# Tuning a minibinder against a Nocardia conjugative element protein

The starting design was a 69-residue minibinder that laid its fourth strand alongside a strand of the target, an integrative and conjugative element protein (TIGR02256 family) from Nocardia. All structures and outcomes here were computed, not measured.

Target: MTYRINNTAIETIAKTAQQSRDGLETGGILLGIDHSGDVLITSAGTPGPNARRASHSFHRDLDHANQLSTLAWHTDGSQWIGEWHTHPSQDLRPSELDLTSYLRHVHDPELRLDRFIAIIVGLTAQQNVRMQTWIVTRTHVRSASLLISEADPH

Starting binder: MRKYKYKQYSIVVVDNGKYFFMRFKDEIGDAHNIFAVRIKGLKEMSDEEKDKIIRKNIKEIVKELEELR

This is the structural model for those sequences.
């Protein structure tokens, strides 16, 4: 089983995180393709105008996320497979609230997800962007290596 | 794609013309980190200049990772 991410998705995460200058969490959805246990994250969403951002929580703009999901499906069949958000603390482990939300997603029969991918993001002292990836199943949560794809589909 | 080793880390670097995307695999521990490092003028740099900057950033990033432990 491999987990890969396109350059475009990493760049969206990095730019969005670097533009968040108010000390509040930012984030978005992850869109991708799960092909027989090989997962490719094809794009990352921006937060949208109605996202609810706080210093230690992030709640996505649902209409914005739905629009991004619809576009991704029509573009390349990508589906909602996870989410990303920033932690100002540089502790890139999911919080208890994060884990509760992720578990709700993998147990939601309408989503039909075997796994939910979380990317937790922080800014370093040098303003670089650091990312850790977490895989959530119905039975466990683990950190995972995310491979960087050199080629975007376009 | 460029590959590096430093201390316990295996590092893969992807250059997209604006950033170095750097994946650090901790061969002893469990944590895997991706860093996005924005580099001004990256498209104009030689391979030798890029290698020098990458190695400098690897040392600085590993120092930061050690401080987080």
């Amino acid at each position: 089983m491999t987990y890969r991410i396109n350059n475009t998705a990493i760049e969206t995460i990095a730019k969005t995180a670097q533009q968040s200058r108010d000390g509040l969490e930012t984030g978005g959805i992850l869109l991708g393709i799960d092909h027989s246990g090989d997962v490719l994250i094809t794009s990352a969403g921006t937060p949208g105008p109605n996202a609810r951002r706080a210093s230690h929580s992030f709640h996505r703009d649902l209409d914005h996320a739905n629009q991004l999901s619809t576009l991704a499906w029509h573009t390349d069949g990508s589906q909602w497979i996870g989410e990303w958000h920033t932690h100002p603390s540089q502790d890139l482990r999911p919080s208890e609230l994060d884990l509760t939300s992720y578990l709700r997603h993998v147990h939601d029969p309408e989503l039909r997800l075997d796994r939910f991918i979380a990317i937790i993001v922080g800014l370093t002292a040098q303003q670089n962007v650091r990312m850790q990836t977490w895989i959530v199943t119905r039975t466990h949560v683990r950190s995972a290596s995310l491979l960087i794809s050199e080629a975007d589909p376009h | 794609m460029r590959k590096y080793k430093y201390k316990q880390y295996s590092i893969v670097v992807v250059d997209n013309g604006k950033y170095f995307f750097m994946r650090f695999k901790d061969e002893i521990g469990d944590a895997h980190n991706i860093f996005a490092v924005r580099i001004k003028g990256l498209k104009e740099m030689s391979d030798e200049e890029k290698d020098k900057i990458i190695r400098k950033n690897i040392k600085e990033i590993v120092k930061e990772l050690e401080e987080l432990r």

Binder I34 and A36 made backbone hydrogen bonds to target M131 and V129. Beside that pairing, binder Y19 and F21 rested on a target helix, whose E11 also met binder N16 and K18. Binder V14, R23 and H32 lay along the target loop from S145 to E150.

## Round 1

The replacements were Y to H at position 19, A to S at 36 and E to Q at 64. Y19 had touched target E11, A14 and Q18, A36 had paired with target V129, and E64 had grazed target T124 and A125.

The set was predicted to be very harmful, leaving no reliable binding pose. A smaller ring on the helix or added polarity at the strand pairing could have been responsible.

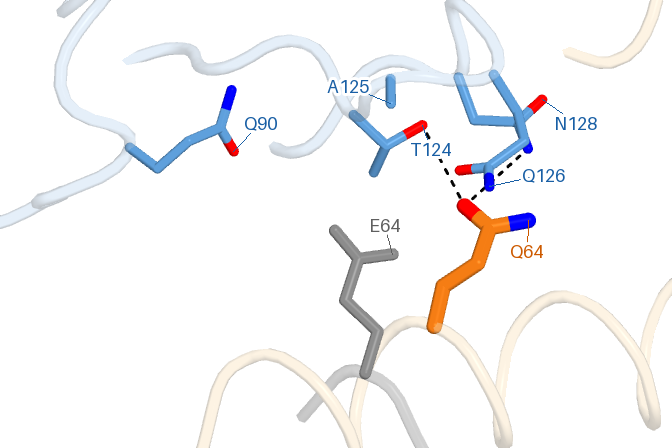
E to Q at 64 near target T124 and A125, with the old side chain gray, the new one orange and target residues blue. In every panel, a dashed line is a polar contact in that particular model; the text counts only contacts that most of the models share.

## Round 2

Next came A to H at position 36 and R to V at 38. A36 had bonded to target V129, while R38 had brushed target Q18 and N128.

This pair was predicted to be strongly harmful, and the binder's placement became uncertain. Histidine keeps the backbone groups needed for pairing, but its ring may not have fitted.

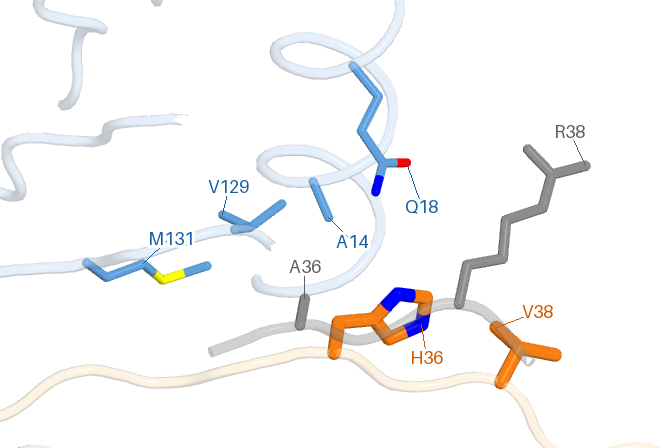
A to H at 36 and R to V at 38, with target A14, Q18, V129 and M131.

## Round 3

This round combined K to H at position 18, R to E at 23 and A to E at 36. K18 had formed a salt bridge with target E11, R23 had contacted target S145 and L147, and A36 had paired with target V129.

The combination was predicted to be very harmful, with no dependable complex. Weakening a salt bridge and crowding a charge against the paired strands were both plausible costs.

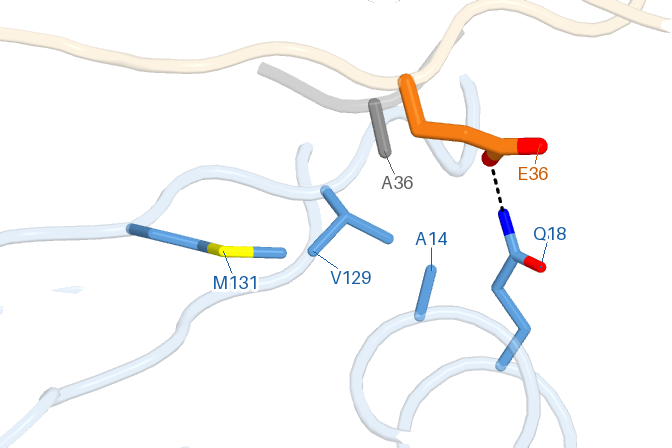
A to E at 36 beside target V129 and M131.

## Round 4

V to E at position 14 accompanied F to I at 35. V14 had rested against target I148 and E150, and F35 against target T124 and R130.

Together they were predicted to be severely harmful. No clear pose emerged, but glutamate was probably a poor neighbour for the target's hydrophobic I148 and negatively charged E150.

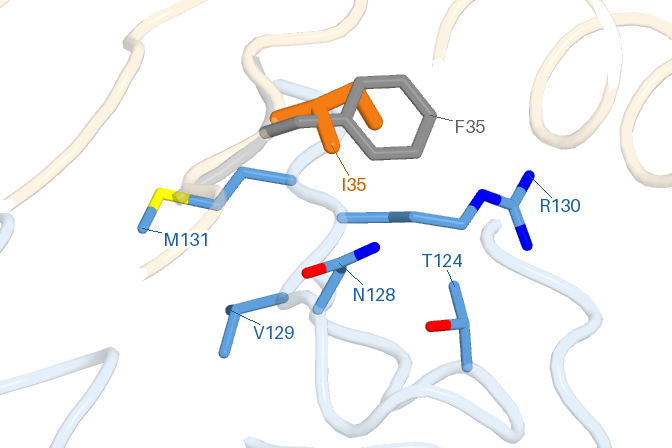
F to I at 35 near target T124 and R130.

## Round 5

The replacements were R to K at position 23 and I to S at 34. R23 had hydrogen-bonded to target S145, and I34 had nestled among target M131, L146 and I148.

The result was predicted to be very harmful, and the docking was unresolved. Small, polar serine likely left that hydrophobic patch unfilled, though lysine may have contributed.

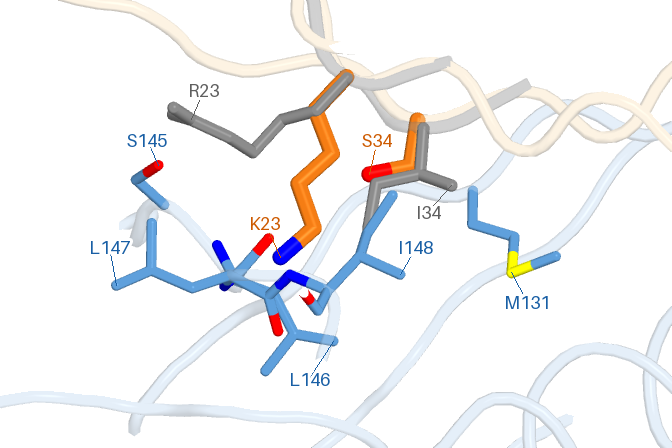
I to S at 34 and R to K at 23, overlaid on the earlier pose, with target M131 and S145 to I148.

## Round 6

N to L at position 33 came with I to D at 34. N33 had hydrogen-bonded to target R130 and Q132, while I34 had covered the hydrophobic patch.

These were predicted to be highly harmful, giving no trustworthy arrangement. Leucine cannot make side-chain hydrogen bonds, and burying aspartate means stripping water from a charge, so either could have explained it.

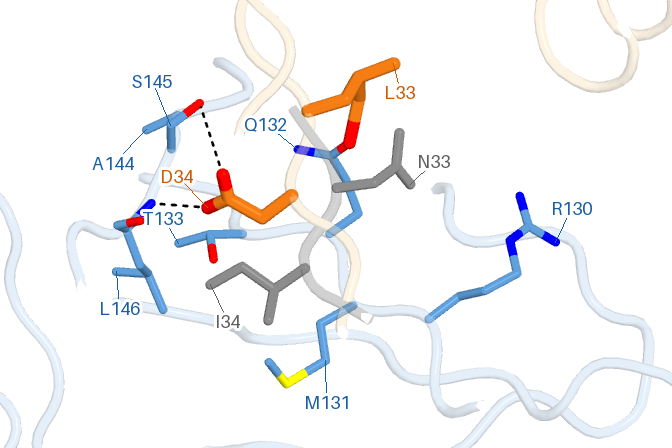
N to L at 33 and I to D at 34, with target R130, M131, Q132 and L146.

## Round 7

This round paired Y to L at position 19 with L to I at 65. Y19 had lain on target E11 and A14 and hydrogen-bonded to Q18. Binder L65 had only skimmed target R130.

The pair was predicted to be very harmful, and the binder could not be placed reliably. Losing tyrosine's ring and hydroxyl seemed the likelier cause, although it was not tested alone.

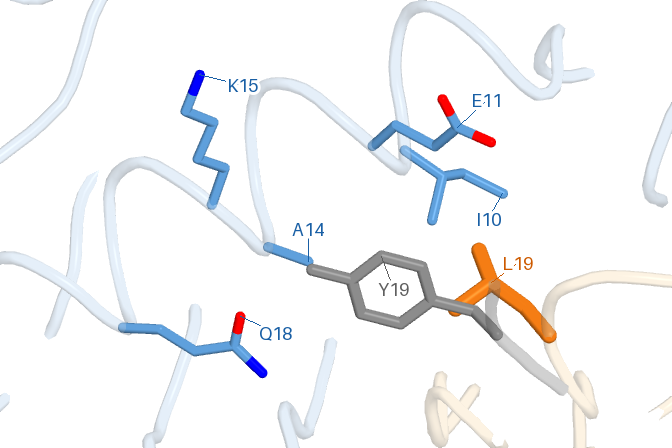
Y to L at 19 beside target E11, A14 and Q18.

## Round 8

The replacements were H to I at position 32, E to Y at 64 and L to T at 65. H32 had leaned on target S145, while the other two, on the binder's helix, had scarcely reached the target.

The trio was predicted to be strongly harmful, without a settled pose. Threonine might have weakened the helix, or isoleucine might have suited the target loop poorly.

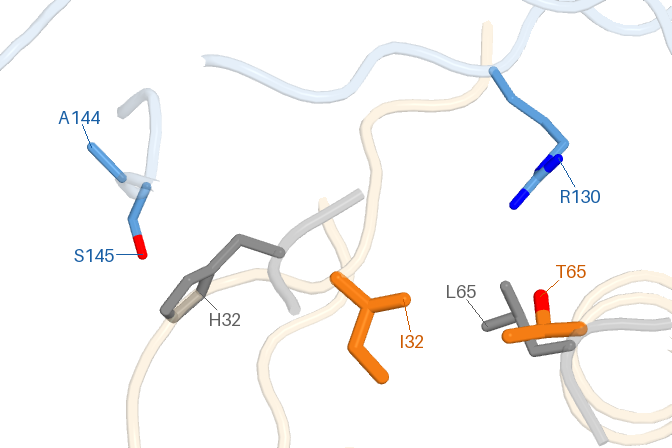
H to I at 32 and L to T at 65, with target R130, A144 and S145.

## Round 9

R to H at position 23 was tried with K to E at 56. R23 had bonded to target S145 and lain against L147, whereas binder K56 had no lasting target contact.

This was predicted to be very harmful, and no credible interface remained. Histidine perhaps lacked arginine's reach, though the charge reversal could have acted indirectly.

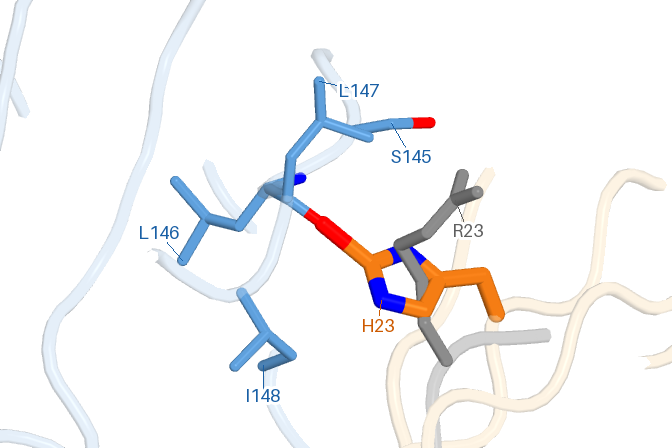
R to H at 23 near target S145 and L147.

## Round 10

This round made D to E at position 30, H to F at 32 and L to R at 68. H32 had contacted target S145, D30 had grazed target S143, and L68 had brushed target Q90 and R130.

The set was predicted to be harmful, so the starting design remained the current lead. The pose was uncertain, but repulsion between the new arginine and target R130 was one possible cause.

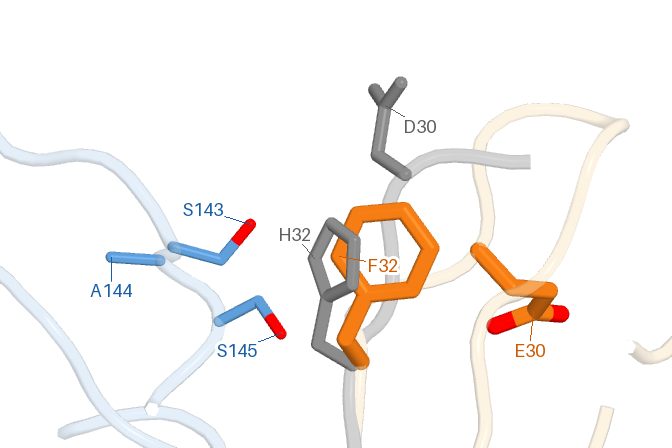
H to F at 32 and D to E at 30, with target S143 to S145.

## Round 11

The replacements were H to Y at position 32, N to D at 33 and F to I at 35. H32 had touched target S145, N33 had bonded to target R130 and Q132, and F35 had covered target T124 and R130.

The combination was predicted to be helpful and became the current lead. D33 formed a salt bridge with target R130 and kept the bond to Q132. Binder Y32 still met target S145, and I35 retained contact with target R130. The new charge pair was an appealing explanation, but its contribution was not isolated.

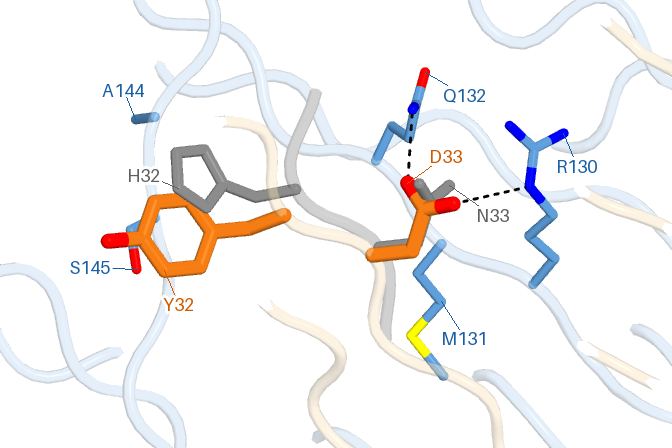
N to D at 33 and H to Y at 32, with target R130, Q132 and S145.

## Round 12

V to I at position 14 joined Y to D at 19 and A to L at 36. V14 had touched target I148, Y19 the target helix, and A36 target V129.

They were predicted to be very harmful, leaving the binding mode undefined. Aspartate could have repelled target E11, and leucine could have crowded the strand pairing.

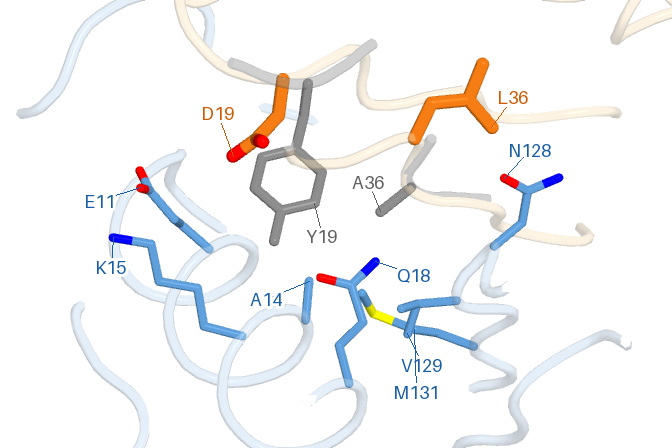
A to L at 36 and Y to D at 19, overlaid on the earlier pose, with target E11, Q18 and V129.

## Round 13

Next were K to R at position 5 and I to M at 34. K5 had made no consistent target contact, and I34 had sat against target M131, L146 and I148.

The pair was predicted to be helpful, and both were carried forward. M34 kept the backbone bond and the packing with target M131 and I148, while binder F21 traded target N7 for I148. Binder R5 stayed off the interface. Flexible methionine may have let the patch settle differently, but the contacts did not clearly explain the gain.

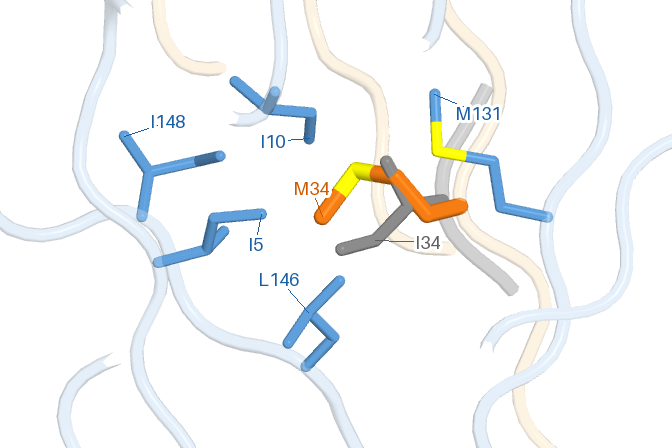
I to M at 34 among target I10, M131, L146 and I148.

## Round 14

M to W at position 34 came with E to Q at 64. M34 had contacted target M131 and I148. In the current lead, E64 had touched target T124 and bonded to the backbone of A125.

This was predicted to be very harmful. W34 reached target I10, I148 and the L146 backbone, but binder R23, Y32 and D33 lost packing against target L147, S145 and R130, respectively. Q64 merely grazed target Q126. The bulky indole may have displaced its neighbours, with the losses at 64 possibly adding to the cost.

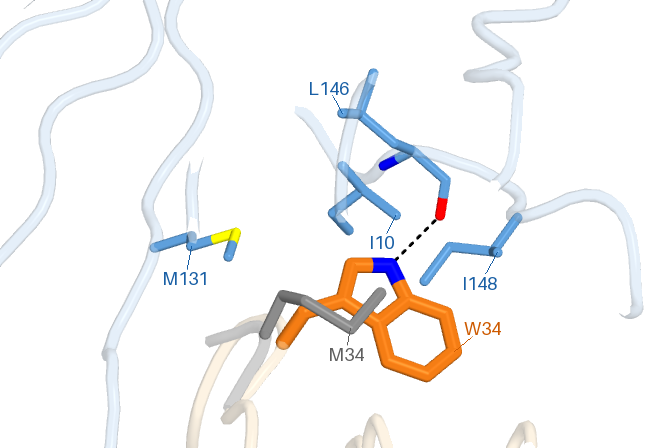
M to W at 34 among target I10, M131, L146 and I148.

## Round 15

The sole replacement was E to L at position 64, where glutamate had contacted target T124 and the A125 backbone.

It was predicted to be helpful and entered the current lead. L64 stayed against target T124 without the hydrogen bond, and binder D33 lost some packing with target R130. Leucine probably offered contact without the cost of partly burying a charge, and it suits helices well.

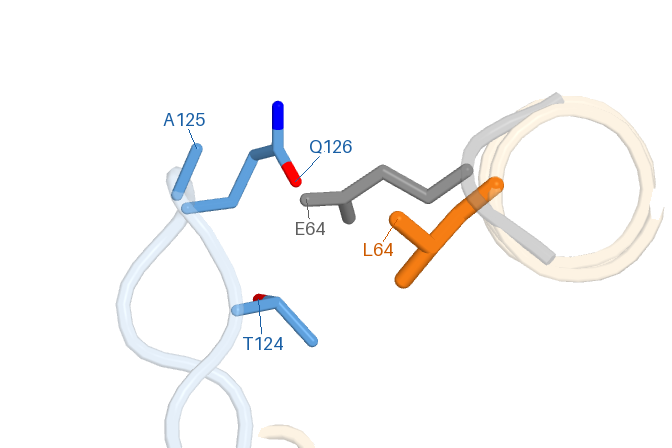
E to L at 64 beside target T124, A125 and Q126.

## Round 16

R to F at position 23 was combined with A to I at 31. R23 had engaged target S145 and L147, while binder A31 had no regular partner.

The pair was predicted to be harmful. F23 lay on target L146 and I148 instead, and I31 brushed target Q132. Binder M34 lost target I148, and Y19 lost its bond to target Q18. Phenylalanine may have given up a useful hydrogen bond only to compete for an occupied patch.

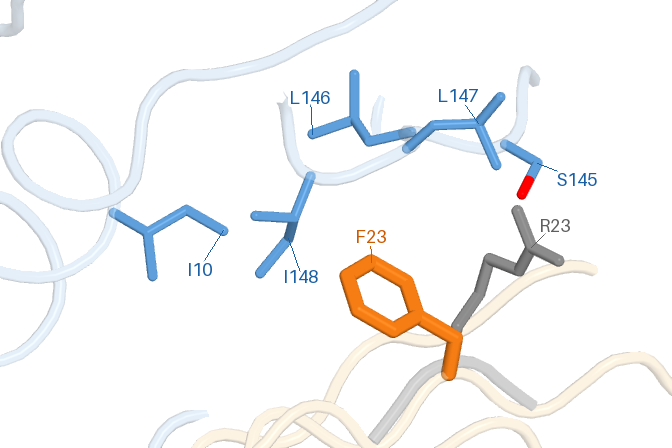
R to F at 23 with target S145 to I148.

## Round 17

M to I at position 34 restored the original residue. Methionine had been touching target I10, M131 and I148.

The reversal was predicted to be harmless, with about the same result, and the current lead kept M34. I34 met target M131, L146 and I148, while neighbouring contacts were both gained and lost. The two hydrophobic residues appeared interchangeable here, a reason not to credit methionine alone for round 13.

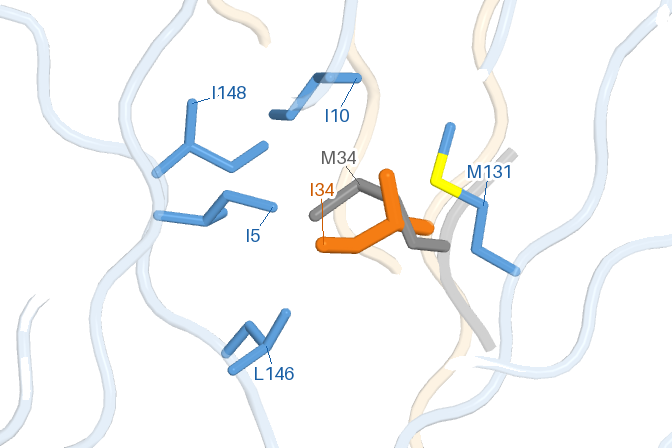
M to I at 34 among target I5, I10, M131, L146 and I148.

## Round 18

G to L at position 29 accompanied M to I at 34. G29, in a binder loop, had no persistent target contact, and M34 had occupied the hydrophobic patch.

Together they were predicted to be helpful and became the current lead. I34 touched target I10, L146 and I148, and binder F21 gained target E11. Comparison with round 17 pointed to L29, although it stayed clear of the target. Replacing flexible glycine may have steadied the loop.

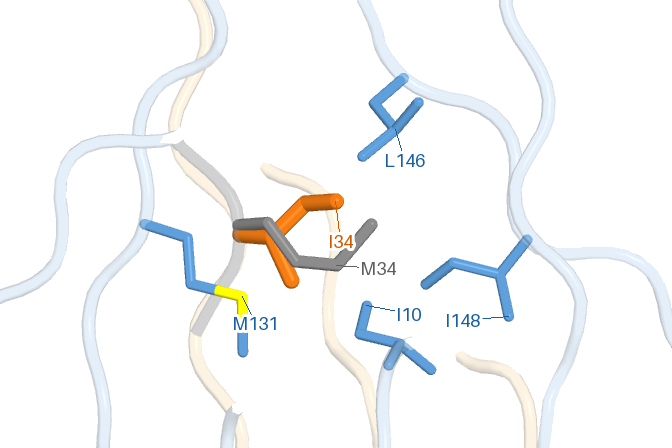
M to I at 34 with target I10, M131, L146 and I148.

## Round 19

The replacements were N to K at position 16 and L to F at 65. N16 had hydrogen-bonded to target N7 and E11, and L65 had rested on target R130.

This pair was predicted to be harmful. K16 formed a salt bridge with target D152, but binder K18 lost its bridge to target E11, and F65 hardly reached target R130. The new charge pair apparently did not repay those losses.

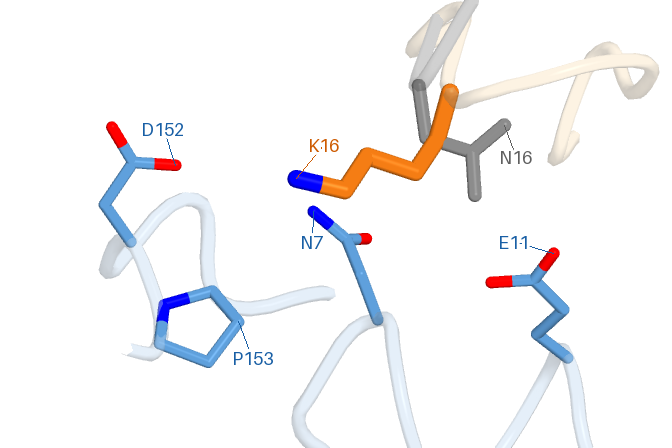
N to K at 16 near target N7, E11 and D152.

## What the predictions favored

The best design came from round 18 and was predicted to be far better than the start. It carried R5, L29, Y32, D33, I35 and L64.

Final binder: MRKYRYKQYSIVVVDNGKYFFMRFKDEILDAYDIIAVRIKGLKEMSDEEKDKIIRKNIKEIVKLLEELR

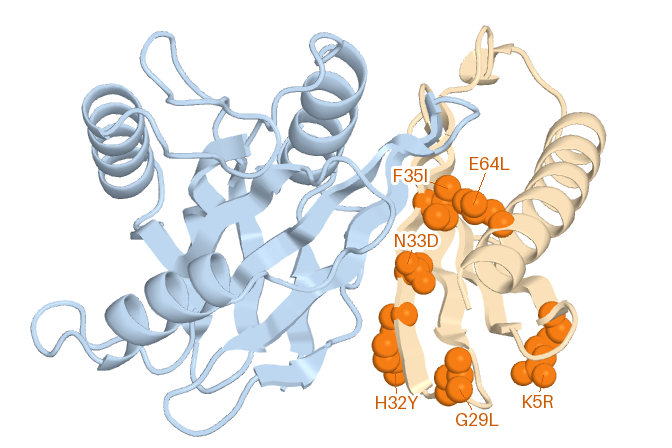
The final complex, with the target pale blue, the binder pale orange and side chains that differ from the start as orange spheres.

The predictions favored a binder strand paired with target V129 and M131, carrying small alanine at 36 and isoleucine or methionine at 34. Around it they favored aspartate at 33 facing target R130 and Q132, in company with Y32 and I35, and leucine at 64 against target T124. Away from the interface, leucine seemed preferable to glycine at 29.

On the target helix, the preferred binder kept aromatic Y19 and F21, with polar N16 and positive K18 addressing target E11. Along the target loop, it kept hydrophobic V14 and the long, hydrogen-bonding R23.

The predictions argued against polar or very bulky residues at 34, anything larger than alanine at 36, an acid at 14, and giving up Y19 or R23. Each of those warnings came from combined replacements, so the blame on any single position remained an inference.